# Substitutions in a minibinder against Alba

The target is the DNA/RNA-binding protein Alba from a Candidatus Pacearchaeota archaeon.

Target sequence: MEQSDKTQQPPSNKEEQQKPKEKIDNNVILIGSKPLINYIRSISVQLTIKKSTEVIIRSRGKFISKAVDIVEIARRKFLEKEGIKIKNIKISSEEFEKEGRKVNVSAMDIILGR

Starting binder sequence: QRERLRAMRRFLRRMRRFNRNLPRIFREYLGDDTDPEEPAAAAAQNRRMFREAERALDAEDAELFERVLERY

Modelled complex:
Amino acid sequence: MEQSDKTQQPPSNKEEQQKPKEKIDNNVILIGSKPLINYIRSISVQLTIKKSTEVIIRSRGKFISKAVDIVEIARRKFLEKEGIKIKNIKISSEEFEKEGRKVNVSAMDIILGR
Amino acid sequence: QRERLRAMRRFLRRMRRFNRNLPRIFREYLGDDTDPEEPAAAAAQNRRMFREAERALDAEDAELFERVLERY
Repeated sequence: MEQSDKTQQPPSNKEEQQKPKEKIDNNVILIGSKPLINYIRSISVQLTIKKSTEVIIRSRGKFISKAVDIVEIARRKFLEKEGIKIKNIKISSEEFEKEGRKVNVSAMDIILGR
Repeated sequence: QRERLRAMRRFLRRMRRFNRNLPRIFREYLGDDTDPEEPAAAAAQNRRMFREAERALDAEDAELFERVLERY
């Protein structure tokens, strides 16, 4: 019985792979299929309007290169005078099950802050 | 509260400037054949967002300003 085949469905855009975290300042931005400008705005709001100390840009699989583009455009072209730095980059693999097979998807967090 | 609204007005002005340069920025970082057909739709959505955000600032409603930016 594999009704909870949470490892069978690829985590394309579902919440099975993350639990919403009810935090006072939500500083994690998950990169997906929206236009780049939406993510650049979200990063900028977090760092300059909400004044978060850090923002985490999280991405998986094919969205990893998009996340790099978003971070570099935001840092170099919008937040240039804000003193924003890439503080850390974390790379990992997430394992899940798809149709009875174990599969891995690459994941990356880019931590931006002052 | 005045400082917060001033920061929001500066943010909106900077975002407008960024938006004006968006086609060039996309070409510099994404190359010639990266998704350029979506800039018009993104630009239209941003213009709507700018209008709504500006109305929130005119009403001195910082919470509405944030909701507008998060909705788009």

All structures and changes in binding described here come from a computational model that evaluates predicted interfaces, and none has been measured.

## Round 1: I25->E

The substitution I25->E is predicted to be neutral. In the binder's first helix, I25 rests against target I73, whereas the glutamate lies along target K77 and forms a salt bridge with it. Elsewhere, binder R14 loses its salt bridge to target E82, and binder F18 loses touch with I73. The gain and the losses may cancel, and the starting design is kept.

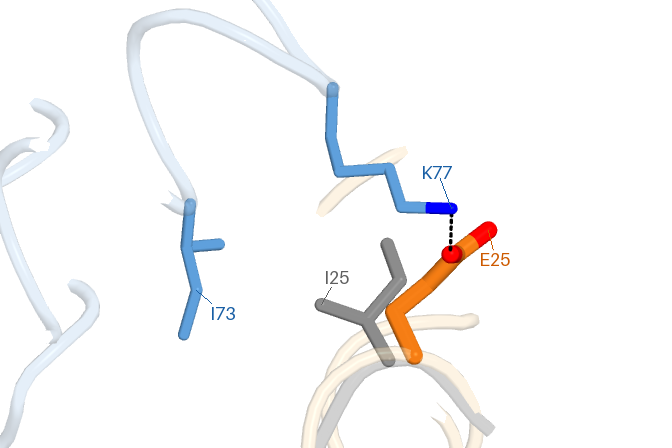
I25->E beside target I73 and K77, with the old side chain in gray, the new one in orange and target residues in blue. Here and below, any dashes link polar atoms that lie close in one sampled model; a bond that most other predictions lack is treated as absent in the text.

## Round 2: Q45->R

In the second helix, Q45->R is predicted to be harmless, though no improvement. The glutamine only grazes target N38, and the arginine brings a positive charge close to target R41. In the third helix, binder E66 and L69 lose their contacts with target I49 and V45, respectively. These changes appear to cost little, but the substitution is not retained.

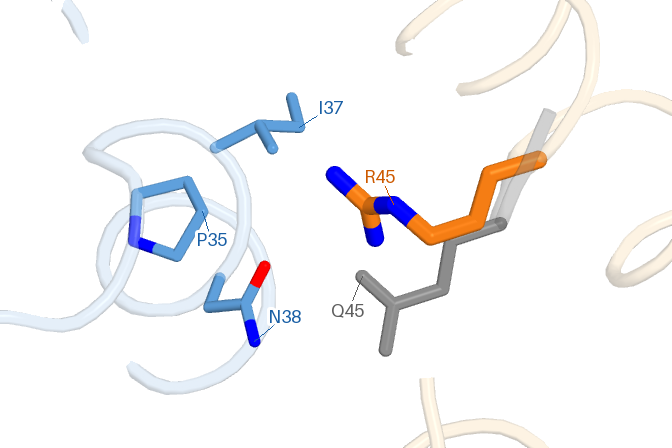
Q45->R with target P35, I37 and N38.

## Round 3: M15->F

The calculation favors M15->F. The methionine, in the first helix, lies against target R41 and F78, and phenylalanine keeps these contacts while also reaching I37. Binder F26 now meets target I73, and binder L69 meets R41. A broad, rigid ring probably fills this largely nonpolar surface better than a flexible chain does. The variant becomes the best design so far.

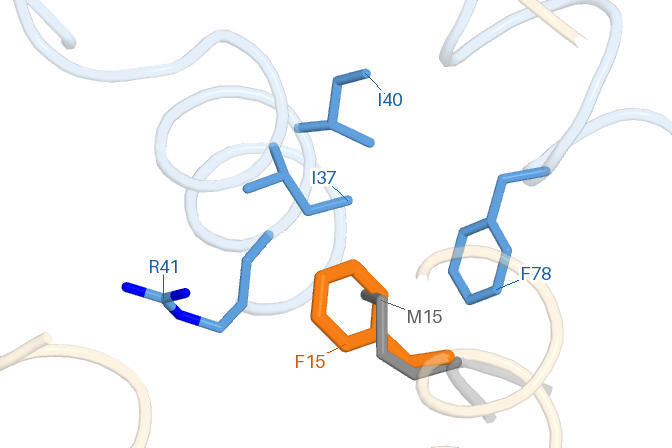
M15->F among target I37, I40, R41 and F78.

## Round 4: F15->D + F18->V

Together, F15->D + F18->V are predicted to be strongly deleterious. Aspartate 15 forms a salt bridge with target R41 but gives up the ring's packing on I37, R41 and F78. One helical turn away, binder F18 had spanned target I37, I40, I73, K77 and F78, of which valine reaches only F78. The ion pair evidently cannot replace so much nonpolar contact, and both phenylalanines stay.

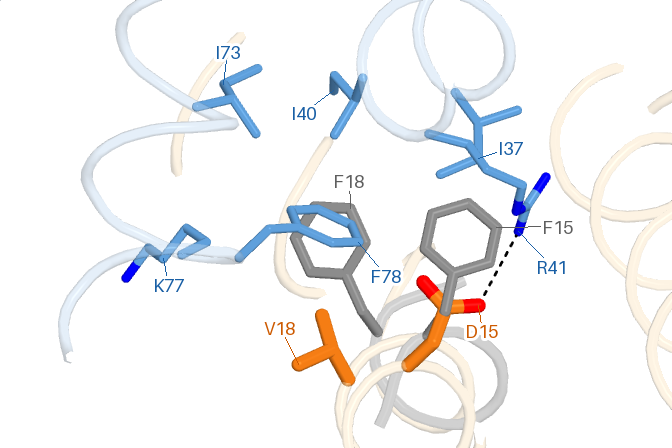
F15->D + F18->V with target I37, I40, R41, I73, K77 and F78.

## Round 5: F15->M + F50->M

The pair F15->M + F50->M is predicted to be neutral. Restoring methionine at position 15 removes its contact with target I37, which binder L22 also ceases to touch. Position 50, in the second helix, has no lasting target contact with either side chain. Given round 3, a penalty might have been expected, and the contacts do not clearly explain its absence. Neither change is adopted.

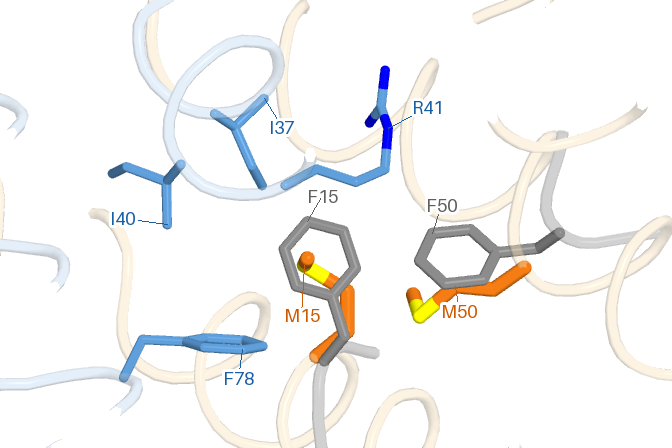
The F15->M substitution of this pair, with target I37, I40, R41 and F78.

## Round 6: F26->Y

F26->Y is predicted to be harmless but brings no advantage. The phenylalanine, in the first helix, touches target L36 and I73, while tyrosine retains only L36. Nearby, binder Y29 gains a hydrogen bond to target R76 and packs against R76 and K77, which may compensate. The added hydroxyl finds no target partner of its own, and F26 is kept.

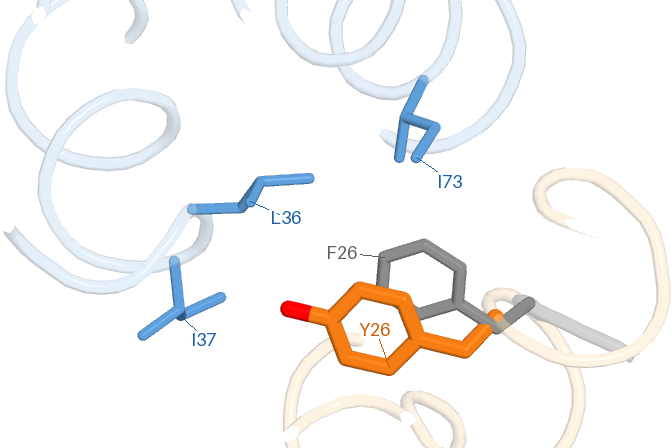
F26->Y near target L36, I37 and I73.

## Round 7: R14->L + F15->R

The calculation strongly disfavors R14->L + F15->R. Leucine 14 still leans on target F78 but cannot make the arginine's hydrogen bond to that residue's backbone. Arginine 15 keeps contact with target R41 and F78, loses I37, and sets its positive charge beside that of R41. Repulsion and poorer nonpolar packing are plausible causes, although the lost hydrogen bond may share the blame. The pair is discarded.

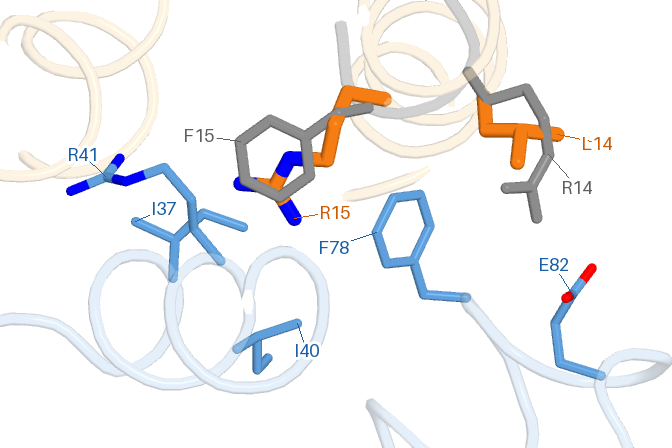
R14->L + F15->R with target I37, I40, R41, F78 and E82.

## Round 8: F18->V

On its own, F18->V is predicted to be harmful. As before, valine touches target F78 but falls short of I37, I40, I73 and K77. A small branched side chain seems unable to bridge the target helices as the ring does, so F18 stays. The penalty is milder than in round 4, which implies that aspartate at position 15 added a cost of its own there.

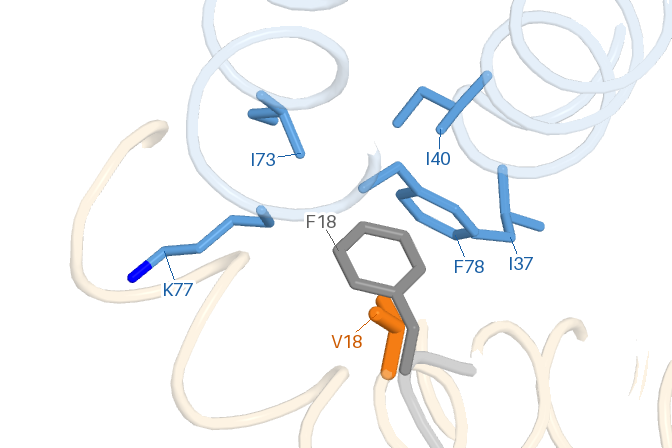
F18->V facing target I37, I40, I73, K77 and F78.

## Round 9: Y29->F + Q45->R

The combination Y29->F + Q45->R is predicted to be beneficial. Binder Y29, late in the first helix, touches target E72 and I73, and phenylalanine extends this contact to R76 and K77, whose long aliphatic segments can support a ring. Arginine 45 hydrogen-bonds to target N38 despite the like charge of R41 nearby. Binder F26 also gains target I40, while binder E70 loses a salt bridge to target K50.

Q45->R was neutral in round 2, which points toward F29, but the background differed and the hydrogen bond was absent, so the credit cannot be assigned. Both substitutions enter the best design so far.

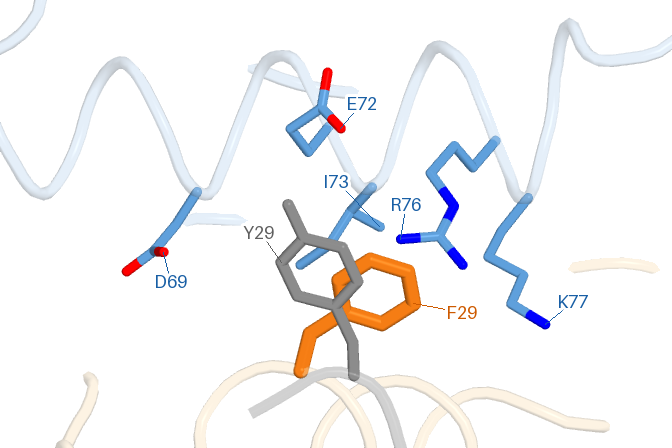
The Y29->F substitution of this pair, with target D69, E72, I73, R76 and K77.

## Round 10: D33->L

D33->L is predicted to have a neutral effect. The aspartate, in the loop after the binder's first helix, sits close to the similarly charged target D69. Leucine removes this clash of charges but hardly reaches D69. Relieving the repulsion is apparently not enough by itself, and the substitution is set aside.

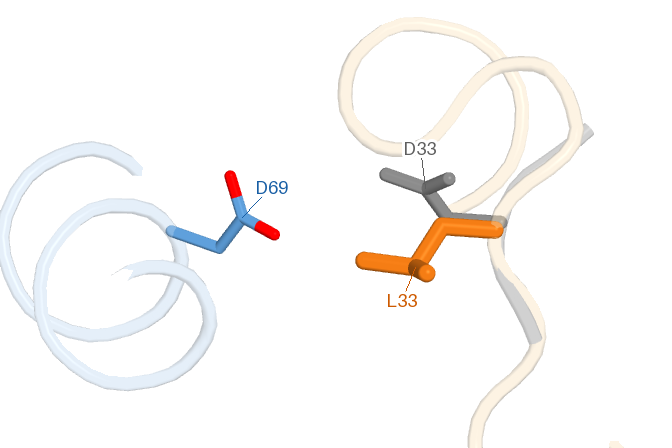
D33->L opposite target D69.

## Round 11: D33->R + A53->L

D33->R + A53->L is favored by the calculation. Arginine 33 replaces the like-charge pairing with a salt bridge to target D69. Position 53, in the second helix, makes no persistent target contact before or after. The gain comes despite some losses, including the salt bridge from binder E28 to target K77. The new ion pair is the likelier explanation, though L53 could act through the binder's own packing. Both are carried forward in the best design so far.

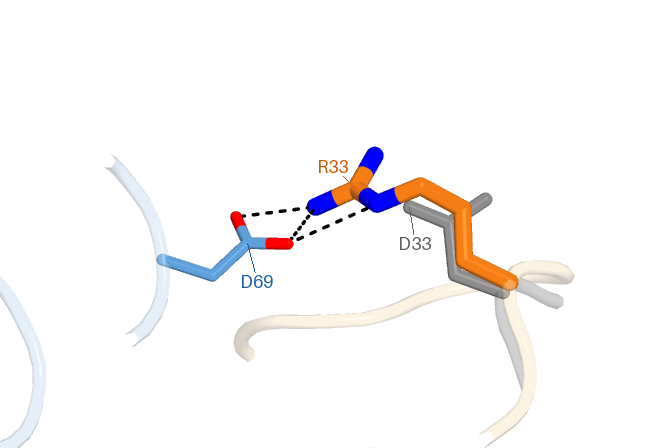
The D33->R substitution of this pair, opposite target D69.

## Round 12: F15->M + D58->A

The calculation disfavors F15->M + D58->A. Methionine again holds target R41 and F78 without reaching I37, and binder L22 also loses I37. Position 58, in the second helix, has no stable contact with the target in either form. Thinner coverage of I37 would agree with round 3, but the same loss was tolerated in round 5, so D58->A or the changed background may matter. F15 and D58 remain.

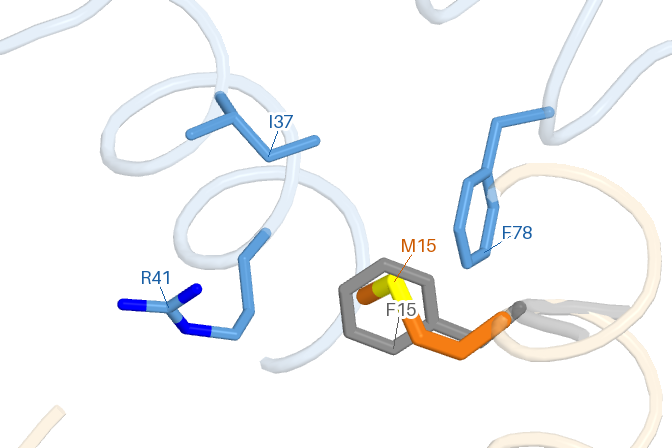
The F15->M substitution of this pair, with target I37, R41 and F78.

## Round 13: E3->K + F11->I

E3->K + F11->I is predicted to be very harmful. Near the binder's N terminus, E3 only brushes target K51, and lysine makes no lasting contact. Binder F11, in the first helix, covers target S44, V45, I49 and F78, and isoleucine keeps all but F78. Binder L22 and F26 also lose target I37 and I40, respectively. The missing ring is the more probable cause, although the charge reversal is not tested separately. Neither is kept.

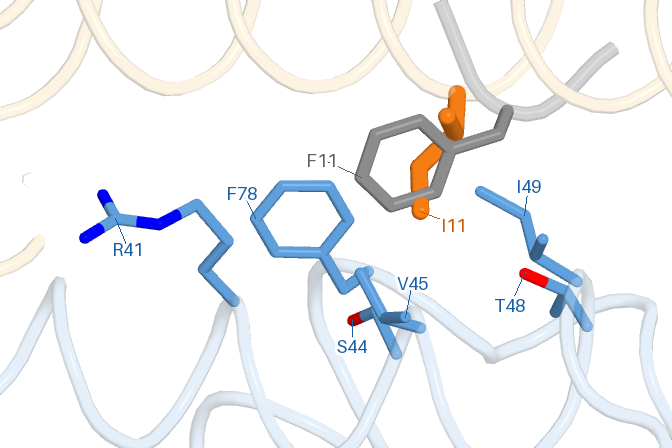
The F11->I substitution of this pair, with target R41, S44, V45, T48, I49 and F78.

## Round 14: F29->M + A42->G

The pair F29->M + A42->G is predicted to be deleterious. Methionine 29 touches the same target residues as the ring, namely E72, I73, R76 and K77. Glycine 42 gives up a marginal contact with target I37, and binder D35 loses its hold on target P35 and L36. Methionine may fit less snugly, or glycine may loosen the second helix and the preceding loop, but the contacts do not settle which. The variant is dropped.

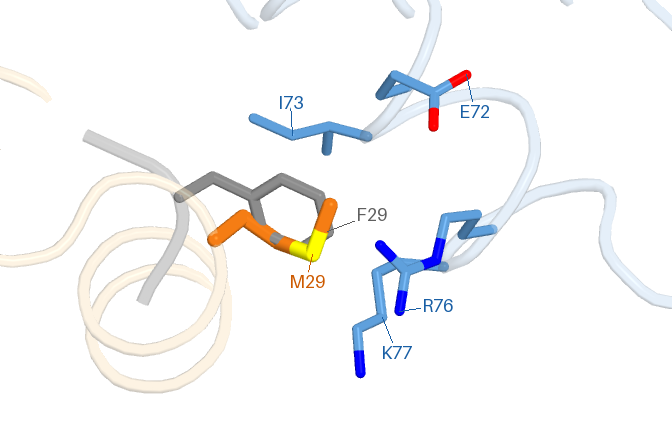
The F29->M substitution of this pair, with target E72, I73, R76 and K77.

## Round 15: E37->V + L69->E

E37->V + L69->E is disfavored by the calculation. In the binder's loop, valine 37 loses the glutamate's contact with target P35. In the third helix, L69 had rested on target R41, and glutamate instead makes a salt bridge and a backbone hydrogen bond with it, while also touching target V45. Binder R45, meanwhile, loses its hydrogen bond to target N38. The new polar contacts may not repay these losses and the cost of shedding water, and the pair is not retained.

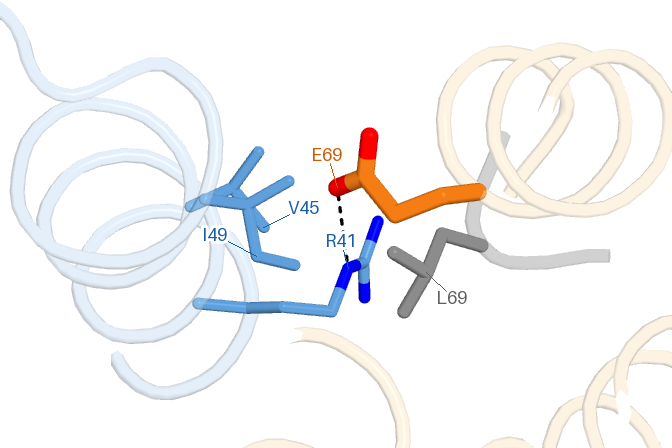
The L69->E substitution of this pair, with target R41, V45 and I49.

## Round 16: F11->S + M49->Y

The substitutions F11->S + M49->Y are predicted to be severely deleterious. Serine 11 retains only target I49, leaving S44, V45 and F78 without the ring's cover. Tyrosine 49, in the second helix, lies against target R41 just as methionine did. Since this variant and that of round 13 both lose the contact between position 11 and F78, a large aromatic side chain seems important there, though neither isolates it. F11 and M49 are kept.

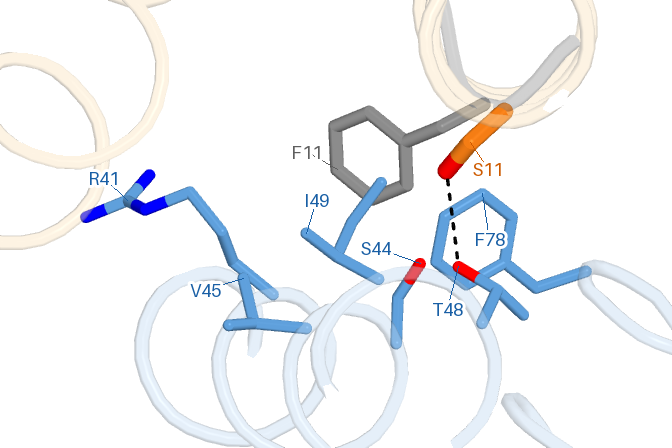
The F11->S substitution of this pair, with target R41, S44, V45, T48, I49 and F78.

## Round 17: D35->E + M49->L

Although chemically conservative, D35->E + M49->L is predicted to be harmful. In the binder's loop, glutamate 35 preserves the packing and backbone hydrogen bond with target L36 but loses P35. Leucine 49 scarcely reaches target R41, and binder R45 loses its hydrogen bond to target N38. Side-chain length and shape may matter at either site, and the design stays unchanged.

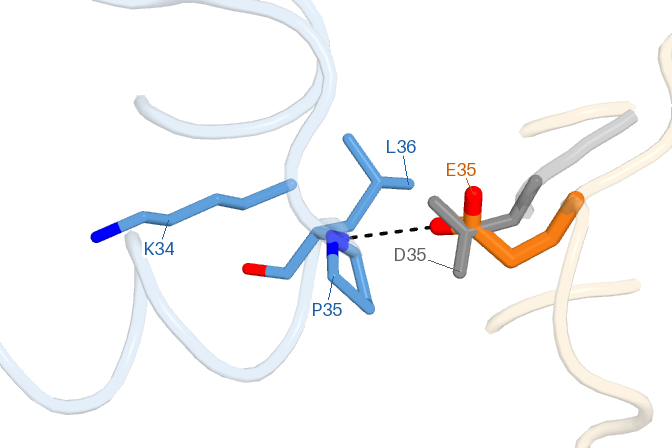
The D35->E substitution of this pair, with target K34, P35 and L36.

## Round 18: F18->E + R33->S

The calculation strongly disfavors F18->E + R33->S. The variant cannot be placed reliably on the target, so its contacts are unknown. It removes both the ring that lay on target I37, I73, K77 and F78 and the arginine that paired with target D69. A carboxylate would probably be poorly accommodated on the largely nonpolar site facing position 18, but the two effects cannot be separated. Neither is adopted.

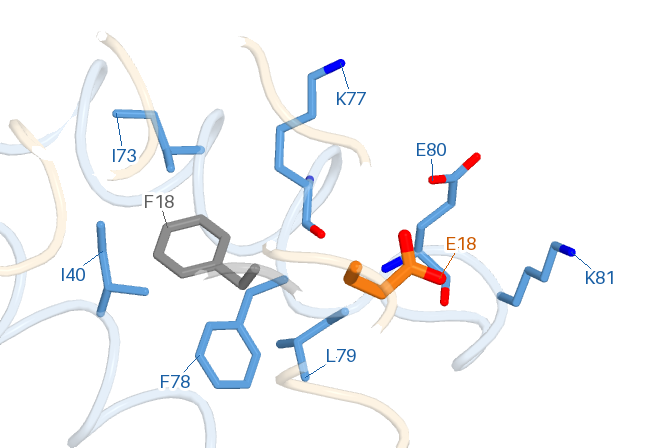
The F18->E substitution, with the variant overlaid on the earlier design's pose near target I40, I73, K77, F78 and L79.

## The design with M15->F + Y29->F + D33->R + Q45->R + A53->L

The best design overall is that of round 11. The calculation favors it strongly over the starting design and models its interface with confidence.

Final binder sequence: QRERLRAMRRFLRRFRRFNRNLPRIFREFLGDRTDPEEPAAAAARNRRMFRELERALDAEDAELFERVLERY

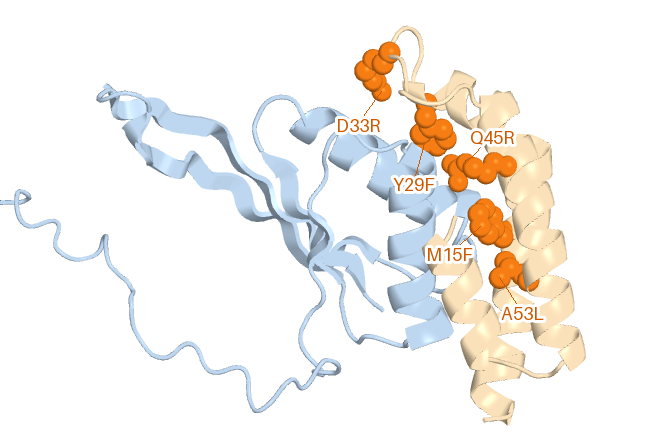
The final complex, with the target in pale blue, the binder in pale orange and the side chains that differ from the start as orange spheres.

## What the target wants from a binder

The predictions favor a row of aromatic side chains along the binder's first helix. F11 covers target S44, V45, I49 and F78, F15 covers I37, R41 and F78, and F18 spans I37, I73, K77 and F78. Further along, F26 meets target L36, I40 and I73, and F29 lies over E72, I73, R76 and K77. Phenylalanine is best supported at positions 15 and 18, by single substitutions, and at 11 and 29 only by paired ones. Position 26 also accepts tyrosine.

Around this core, the favored design places polar groups where they have partners: binder R14 with target E82, R33 with D69, R45 with N38, and D35 with the backbone of L36. Binder M49 and L69 provide nonpolar contact along target R41.

The predictions argue against small side chains at positions 11 and 18 and against charged ones at 15 and probably 18. They also give no support to trading nonpolar packing for a salt bridge: that exchange is neutral with target K77, and both variants that make it with target R41 are disfavored.